Designing a Minibinder for Flagellar Assembly Factor FliW

The target is flagellar assembly factor FliW from a Spirochaetaceae bacterium.

Target sequence: MLQIQSKALGSCEIEEKQLIRFSNGLFGFESHTEFALLDAMQRPFYWLQSLRDIDISFLLINPYLFRSDYVLEVPDSDIEEIGAPDPDDILVFAIVTVPEDVREMTANLQGPVIINRRDSLGRQSIHLDPNWETRHRILGEADGKRDNAC

Starting binder sequence: NNYLSDEEIEEALEIIEEKIKEAGDDEEKLQEVKELIFEVLDKATDRQEKKKLVLSGYLIIVQVRLNQ

The predicted pose of the binder on its target:
Amino acid sequence: MLQIQSKALGSCEIEEKQLIRFSNGLFGFESHTEFALLDAMQRPFYWLQSLRDIDISFLLINPYLFRSDYVLEVPDSDIEEIGAPDPDDILVFAIVTVPEDVREMTANLQGPVIINRRDSLGRQSIHLDPNWETRHRILGEADGKRDNAC
Amino acid sequence: NNYLSDEEIEEALEIIEEKIKEAGDDEEKLQEVKELIFEVLDKATDRQEKKKLVLSGYLIIVQVRLNQ
């Protein structure tokens, strides 16, 4: 068990497998190469907390939860960079932005964060399908028809 | 039955939004909002996934403010 500090969650104890190495960091944060993957206080969110700087953290969500048609399609070299894991061992996240009006929260579906859960290696990639948005409204209706069912 | 309808959750969300504005950085008020959010989440069903996602988003806002 390791002790870390999270600005969002305070002092946390984590297992070593929750320490994820990002050899090249994240886009715009390339010098941050070690993160803790934390459960948020409430599902479905996770925190990716920089071990270098307590003020740097990223809110993550599994994109499948609000876009059932989302499929990971990234360059094979990006998969090789995180240890060429079996598909079942790849965790896929989108970075979430939560504005003051929470109903307008967005996810970056073009820049997924992928994590090899077996080797604890991660990277941010660029989705091969250019139609995924960087600021996709999580509560917006991608198909427009879902509201009719509710 | 202890579960809330979609309309009741939407009403609760409006109350939560107002209470977050009123709380500002007040720790006691933010804790009260946090407790209200959990109470509403406990009364939501699995069919209310989008509503639960909004509630969880407000919880994120409150958690961040509490640790400022």

Every structure and binding effect described here is predicted by computation, not measured.

In the starting binder, Glu17 forms a salt bridge with target Arg103, Val54 packs against target Arg103 and Leu139, and Ile60 against target Phe45, Trp47 and Leu59. Do E17K, V54N and I60F together improve binding, or are they a liability? They are predicted to be a severe liability. No reliable pose emerges. Polar asparagine and bulky phenylalanine may suit these hydrophobic sites poorly, but their effects cannot be separated.

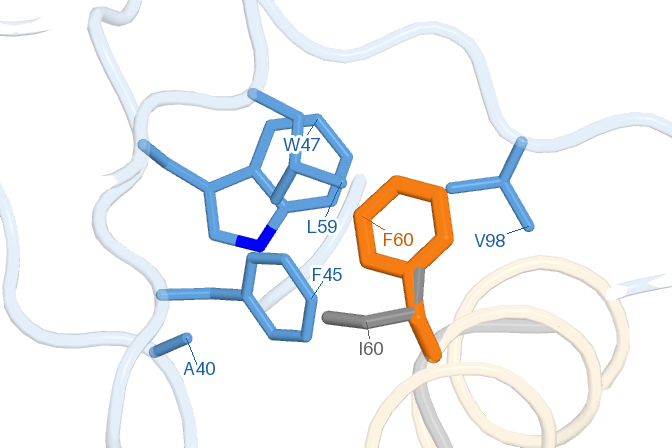
I60F overlaid on the earlier pose near target Phe45, Trp47 and Leu59, with the old side chain gray, the new one orange and target residues blue. Dashes in these pictures mark polar contacts in a single prediction; only those that persist from model to model count as bonds in the text.

Binder Leu53, in the third helix, rests against target Pro44, Phe45, Met105 and Leu139. How would binding shift with L53F? It would likely weaken. The ring keeps Pro44 and Leu139 but trades Phe45 and Met105 for target Ile61 and Ile138, suggesting it cannot settle where leucine does.

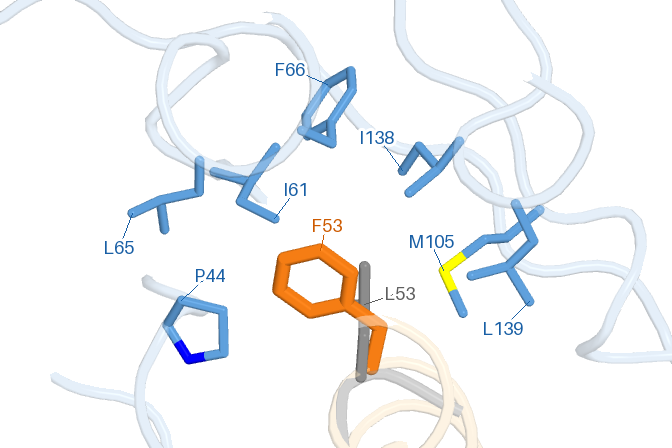
L53F with target Pro44, Ile61, Met105, Ile138 and Leu139.

Binder Glu10, in the first helix, pairs with target Arg103. How should E10D rank against the best design so far, still the starting binder? About level in predicted binding. The shorter aspartate loses the salt bridge, which apparently contributes little.

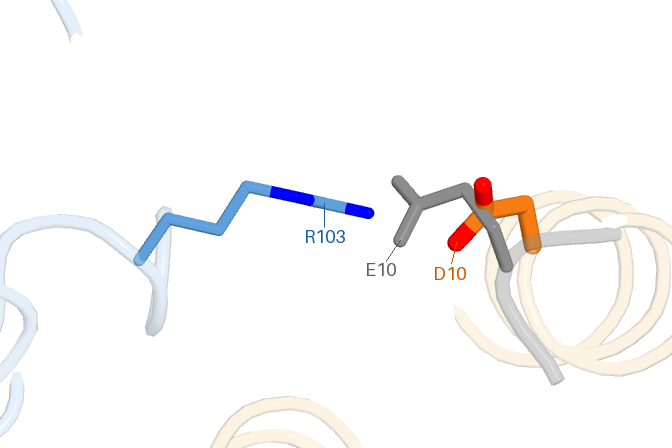
E10D with target Arg103.

Binder Val54 lies against target Arg103 and Leu139. Would V54I be a gain or a loss? A predicted gain. Isoleucine keeps both partners, and its extra carbon probably fills the space between them better. V54I is carried forward.

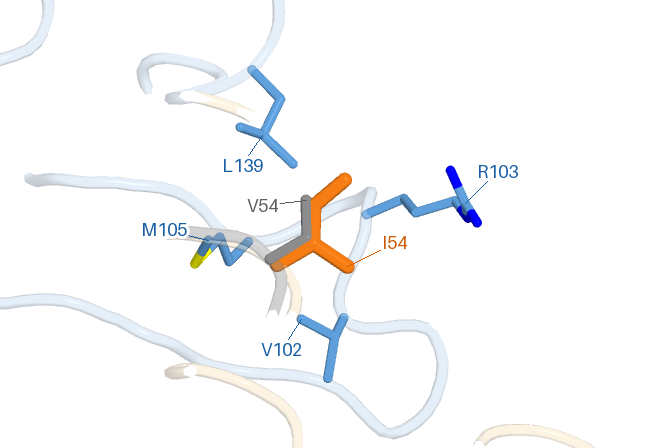
V54I with target Val102, Arg103, Met105 and Leu139.

Binder Glu10 pairs with target Arg103, Glu49 has no lasting target contact, and Ile61 touches target Val98 and Val102. In which direction do E10R, E49D and I61L push binding? Downward, in the prediction. The binder docks differently, with Leu61 against target Arg43 and Pro44, and neither Arg10 nor Asp49 holding a contact. Charge reversal or altered packing could be responsible.

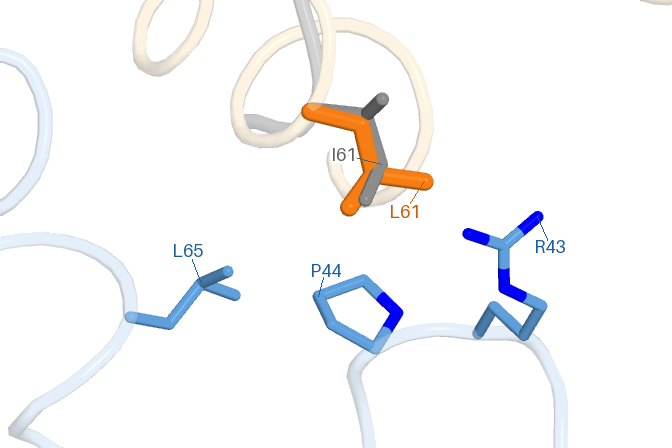
I61L with target Arg43, Pro44 and Leu65, the old binder overlaid on the new pose.

Binder Leu59, in the third helix, packs against target Met41. Does L59I strengthen the binder's hold? No, predicted binding gets much weaker. Isoleucine touches target Met41 and Gln42, so the contacts do not explain the drop. Its branching near the backbone may fit this helical position badly.

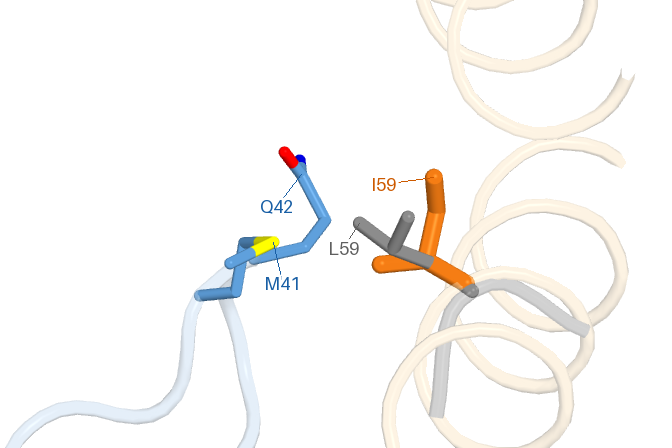
L59I with target Met41 and Gln42.

Binder Glu17, in the first helix, pairs with target Arg103. Does E17K alone improve binding, or is it a liability? It's a predicted liability. Lysine finds no stable partner and the pose changes. A positive charge near Arg103 may unsettle this particular design.

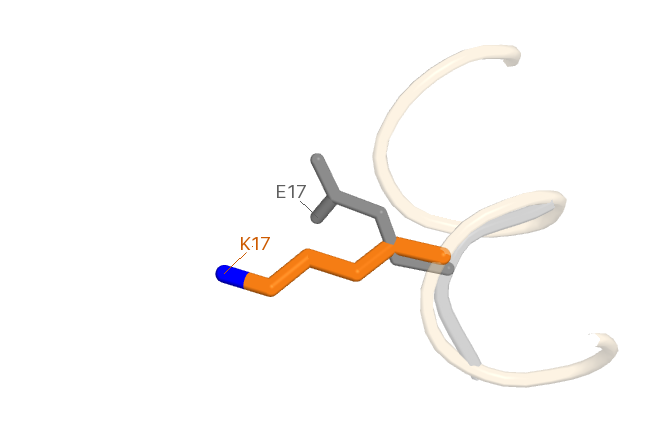
E17K, the old binder overlaid on the new pose, with no target residue close enough to draw.

Binder Tyr58 leans on target Val102. How would binding shift with Y58L? It would probably stay about the same. Leucine still reaches Val102, although binder Leu59 loses target Met41. The aromatic ring seems dispensable here.

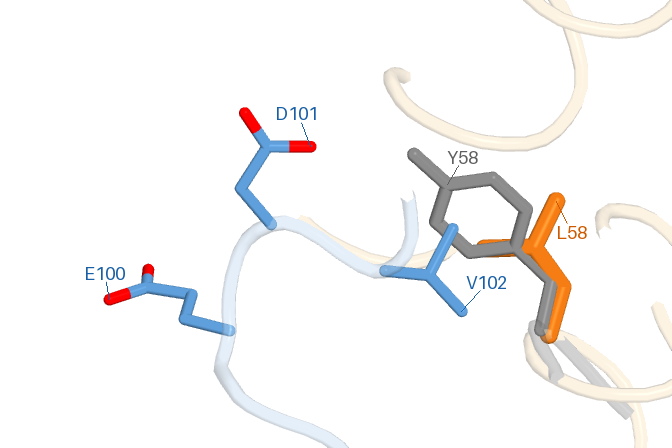
Y58L with target Glu100, Asp101 and Val102.

Binder Glu10 pairs with target Arg103, Lys34 touches target Met41, and Leu53 meets target Pro44, Phe45, Met105 and Leu139. How should the E10L, K34V and L53Y variant rank against the best design so far? Below it in predicted binding. Leu10 and Val34 lose contact, and binder Ser56 loses its hydrogen bond to the target's Arg43 backbone. Tyr53 gives up Phe45 and Met105 and gains Ile138, echoing phenylalanine, so the ring is a plausible but unproven cause.

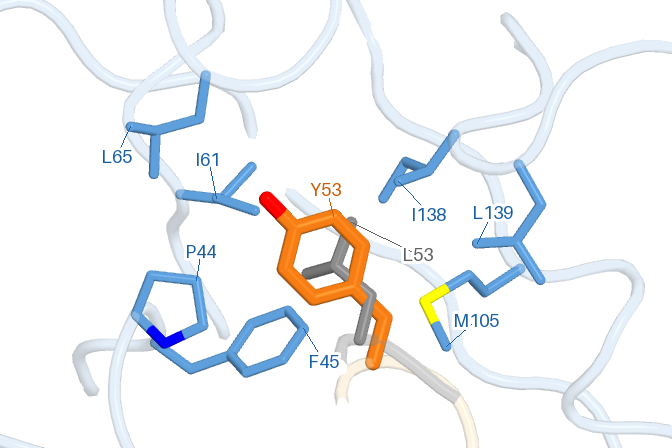
L53Y with target Pro44, Phe45, Met105, Ile138 and Leu139.

Binder Glu17 still has its salt bridge to target Arg103. Would E17D be a gain or a loss? Neither one, by prediction. Aspartate drops the bridge but stays negative, suggesting that losing the bridge is not enough to explain the lysine result.

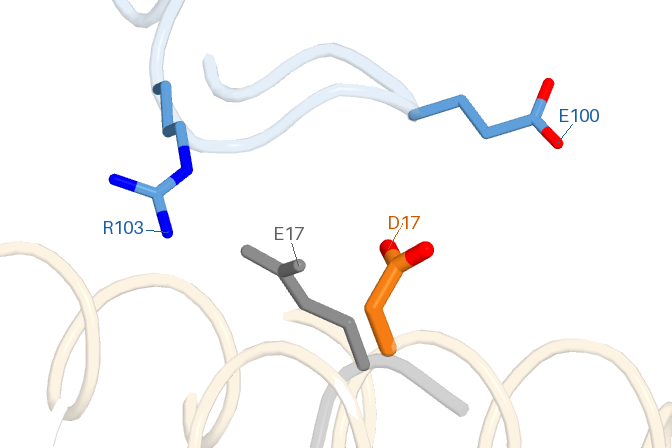
E17D with target Glu100 and Arg103.

Binder Gly57, in the third helix, only grazes target Phe45, Val98 and Val102. In which direction does G57A push binding? Upward, in the prediction. Alanine packs against target Phe45 and Met105. Its methyl group probably fills a small hydrophobic gap and may also steady the helix. G57A joins V54I in the best design so far.

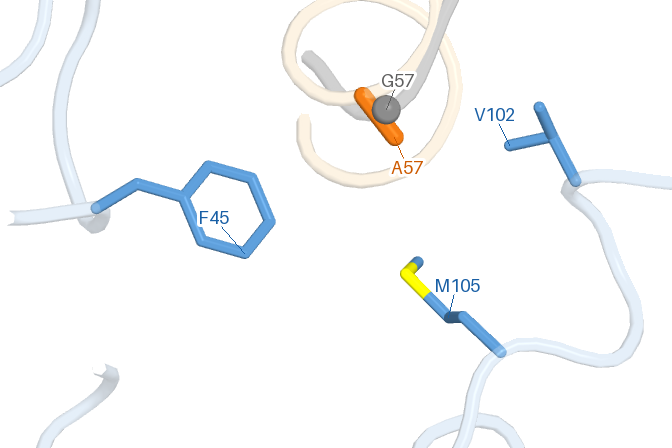
G57A with target Phe45, Val102 and Met105.

Binder Asp6 has no lasting target contact, Leu41 touches target Gln42, and Ala57 sits against target Phe45 and Met105. Do D6H, L41I and A57K strengthen the binder's hold? No, predicted binding gets weaker. In a changed pose, His6 remains unengaged, Ile41 meets target Val102 and Arg103, and Lys57 keeps only Phe45. A long, charged side chain may not fit at 57, though this trial does not isolate it.

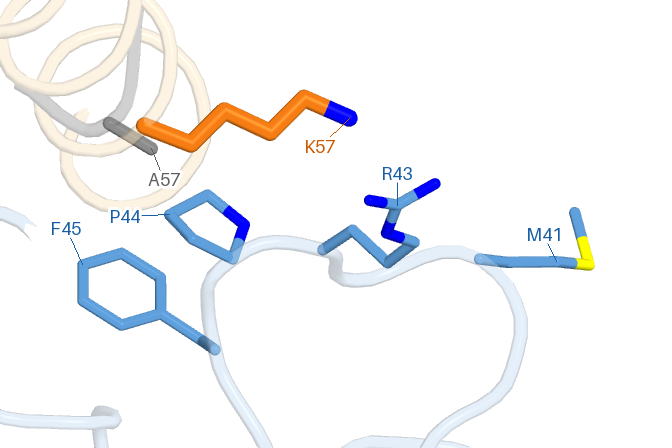
A57K with target Met41, Arg43, Pro44 and Phe45, the old binder overlaid on the new pose.

Binder Leu13, in the first helix, just brushes target Arg103. Does L13Q improve binding, or is it a liability? It's predicted to be a major liability. Glutamine makes no steady contact, and binder Glu10 and Ile54 both lose Arg103, although Ala57 gains target Val102. Leucine may support the binder's own packing, keeping other residues in position.

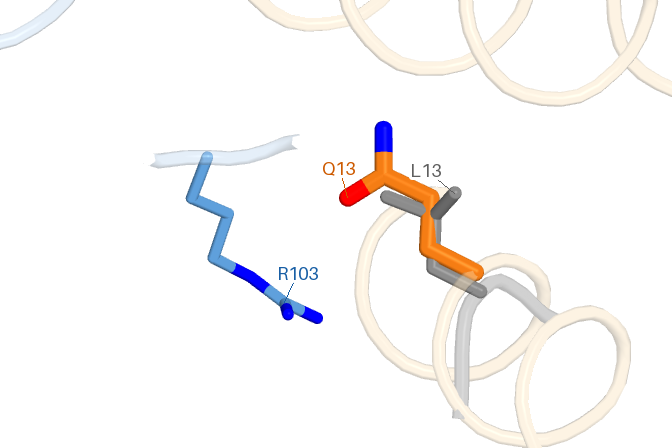
L13Q with target Arg103.

Binder Glu17 pairs with target Arg103, Lys52 has no lasting target contact, and Ile60 packs against target Phe45, Trp47 and Leu59. How would binding shift with E17K, K52R and I60V? It would probably strengthen. Lys17 loses the bridge, Arg52 sits near the like-charged target Arg43, and Val60 keeps the same partners. These contacts do not explain the gain. Valine may fit more comfortably, but no mutation can take individual credit. All three are carried forward, including E17K, which was unfavorable alone in an earlier design.

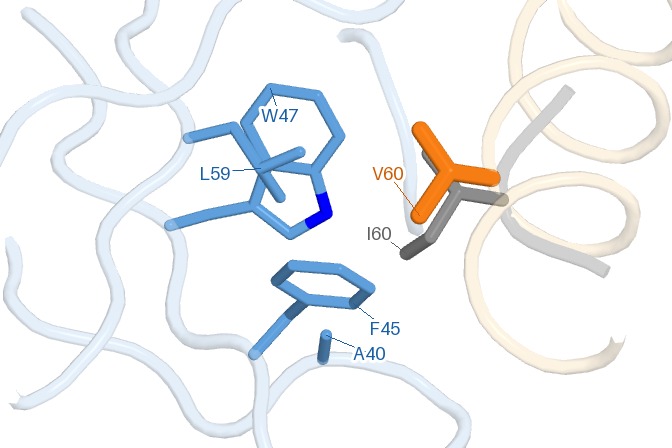
I60V with target Ala40, Phe45, Trp47 and Leu59.

Binder Glu14 grazes target Arg103, while Lys34 and Phe38, in the second helix, both press on target Met41. How should the E14D, K34I and F38V variant rank against the best design so far? Below it in predicted binding. Asp14 and Val38 lose contact, and Ile34 hardly reaches Met41. The shorter side chains may leave that methionine poorly covered, though the mutations are tested only together.

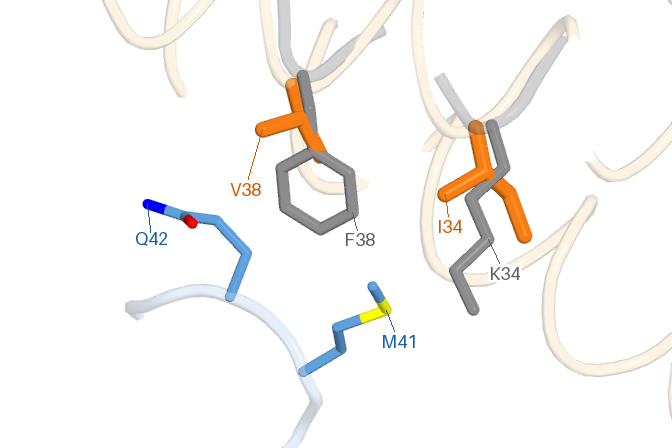
F38V and K34I with target Met41 and Gln42.

Binder Glu28, in the second helix, makes no steady target contact. Would E28K be a gain or a loss? Neither is predicted. Lysine also stays clear of the target, which probably explains why the charge reversal is tolerated.

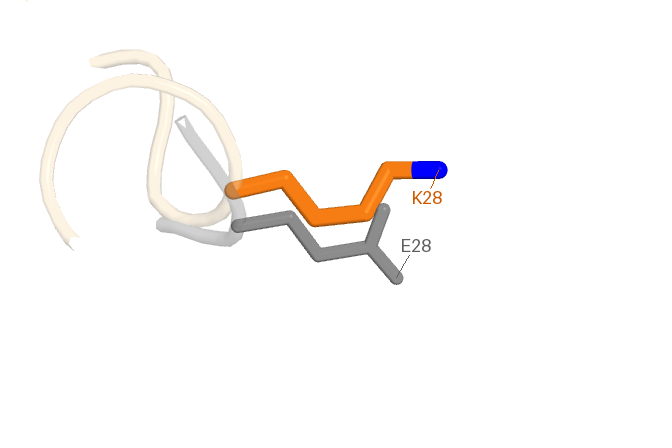
E28K, with no target residue close enough to draw.

Binder Glu35, on the same helix, also lacks a target partner. In which direction does E35K push binding? Nowhere much; predicted binding stays put. Lysine gains no contact, so charge here seems unimportant.

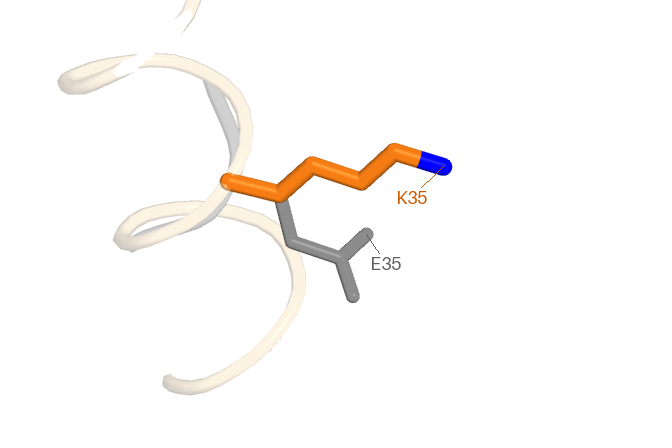
E35K, with no target residue close enough to draw.

Binder Ser56 touches target Gln42 and Phe45 and hydrogen-bonds to the Arg43 backbone. Binder Ala57 packs against target Phe45 and Met105, and Asn67 hydrogen-bonds to the backbone of target Lys7 and Ala8. Do S56W, A57W and N67V strengthen the binder's hold? No, predicted binding gets far weaker. The variant has no dependable pose. Adjacent tryptophans probably overcrowd the interface, and valine has no side-chain group for hydrogen bonding, but the blame cannot be divided.

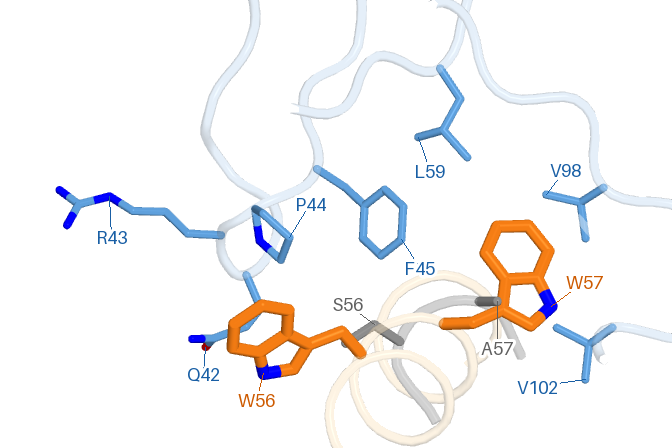
A57W and S56W with target Gln42, Arg43, Phe45, Val98 and Val102.

The best design overall carries E17K, K52R, V54I, G57A and I60V. Its modelled interface is confident, and it is predicted to bind far better than the starting binder.

Final binder sequence: NNYLSDEEIEEALEIIKEKIKEAGDDEEKLQEVKELIFEVLDKATDRQEKKRLILSAYLVIVQVRLNQ

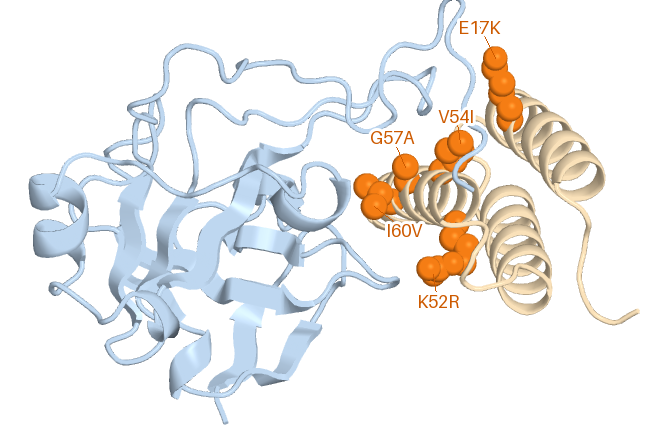
The final complex, with the target pale blue, the binder pale orange and side chains that differ from the start as orange spheres.

Against FliW, the predictions favor a third helix with closely fitted aliphatic side chains. That means leucine at binder position 53 against target Pro44, Phe45 and Met105, isoleucine at 54 against target Arg103 and Leu139, and alanine at 57 against target Phe45 and Met105. Valine at 60 suits target Phe45, Trp47 and Leu59, although it arrives with other mutations. Binder Ile61 and Val64 extend the packing to target Val98 and Trp47.

Around this center, the predictions favor keeping leucine at binder positions 13 and 59 and, less certainly, Lys34 and Phe38 over target Met41, with Ser56 and Asn67 bonding to the target backbone. The binder's salt bridges to target Arg103 appear individually dispensable, and its positions 28, 35 and 58 tolerate the changes tried. The predictions disfavor aromatic rings at binder position 53, glutamine at 13 and isoleucine at 59. On evidence from combined mutations only, they also argue against a polar residue at 54 and bulky side chains at 56, 57 and 60.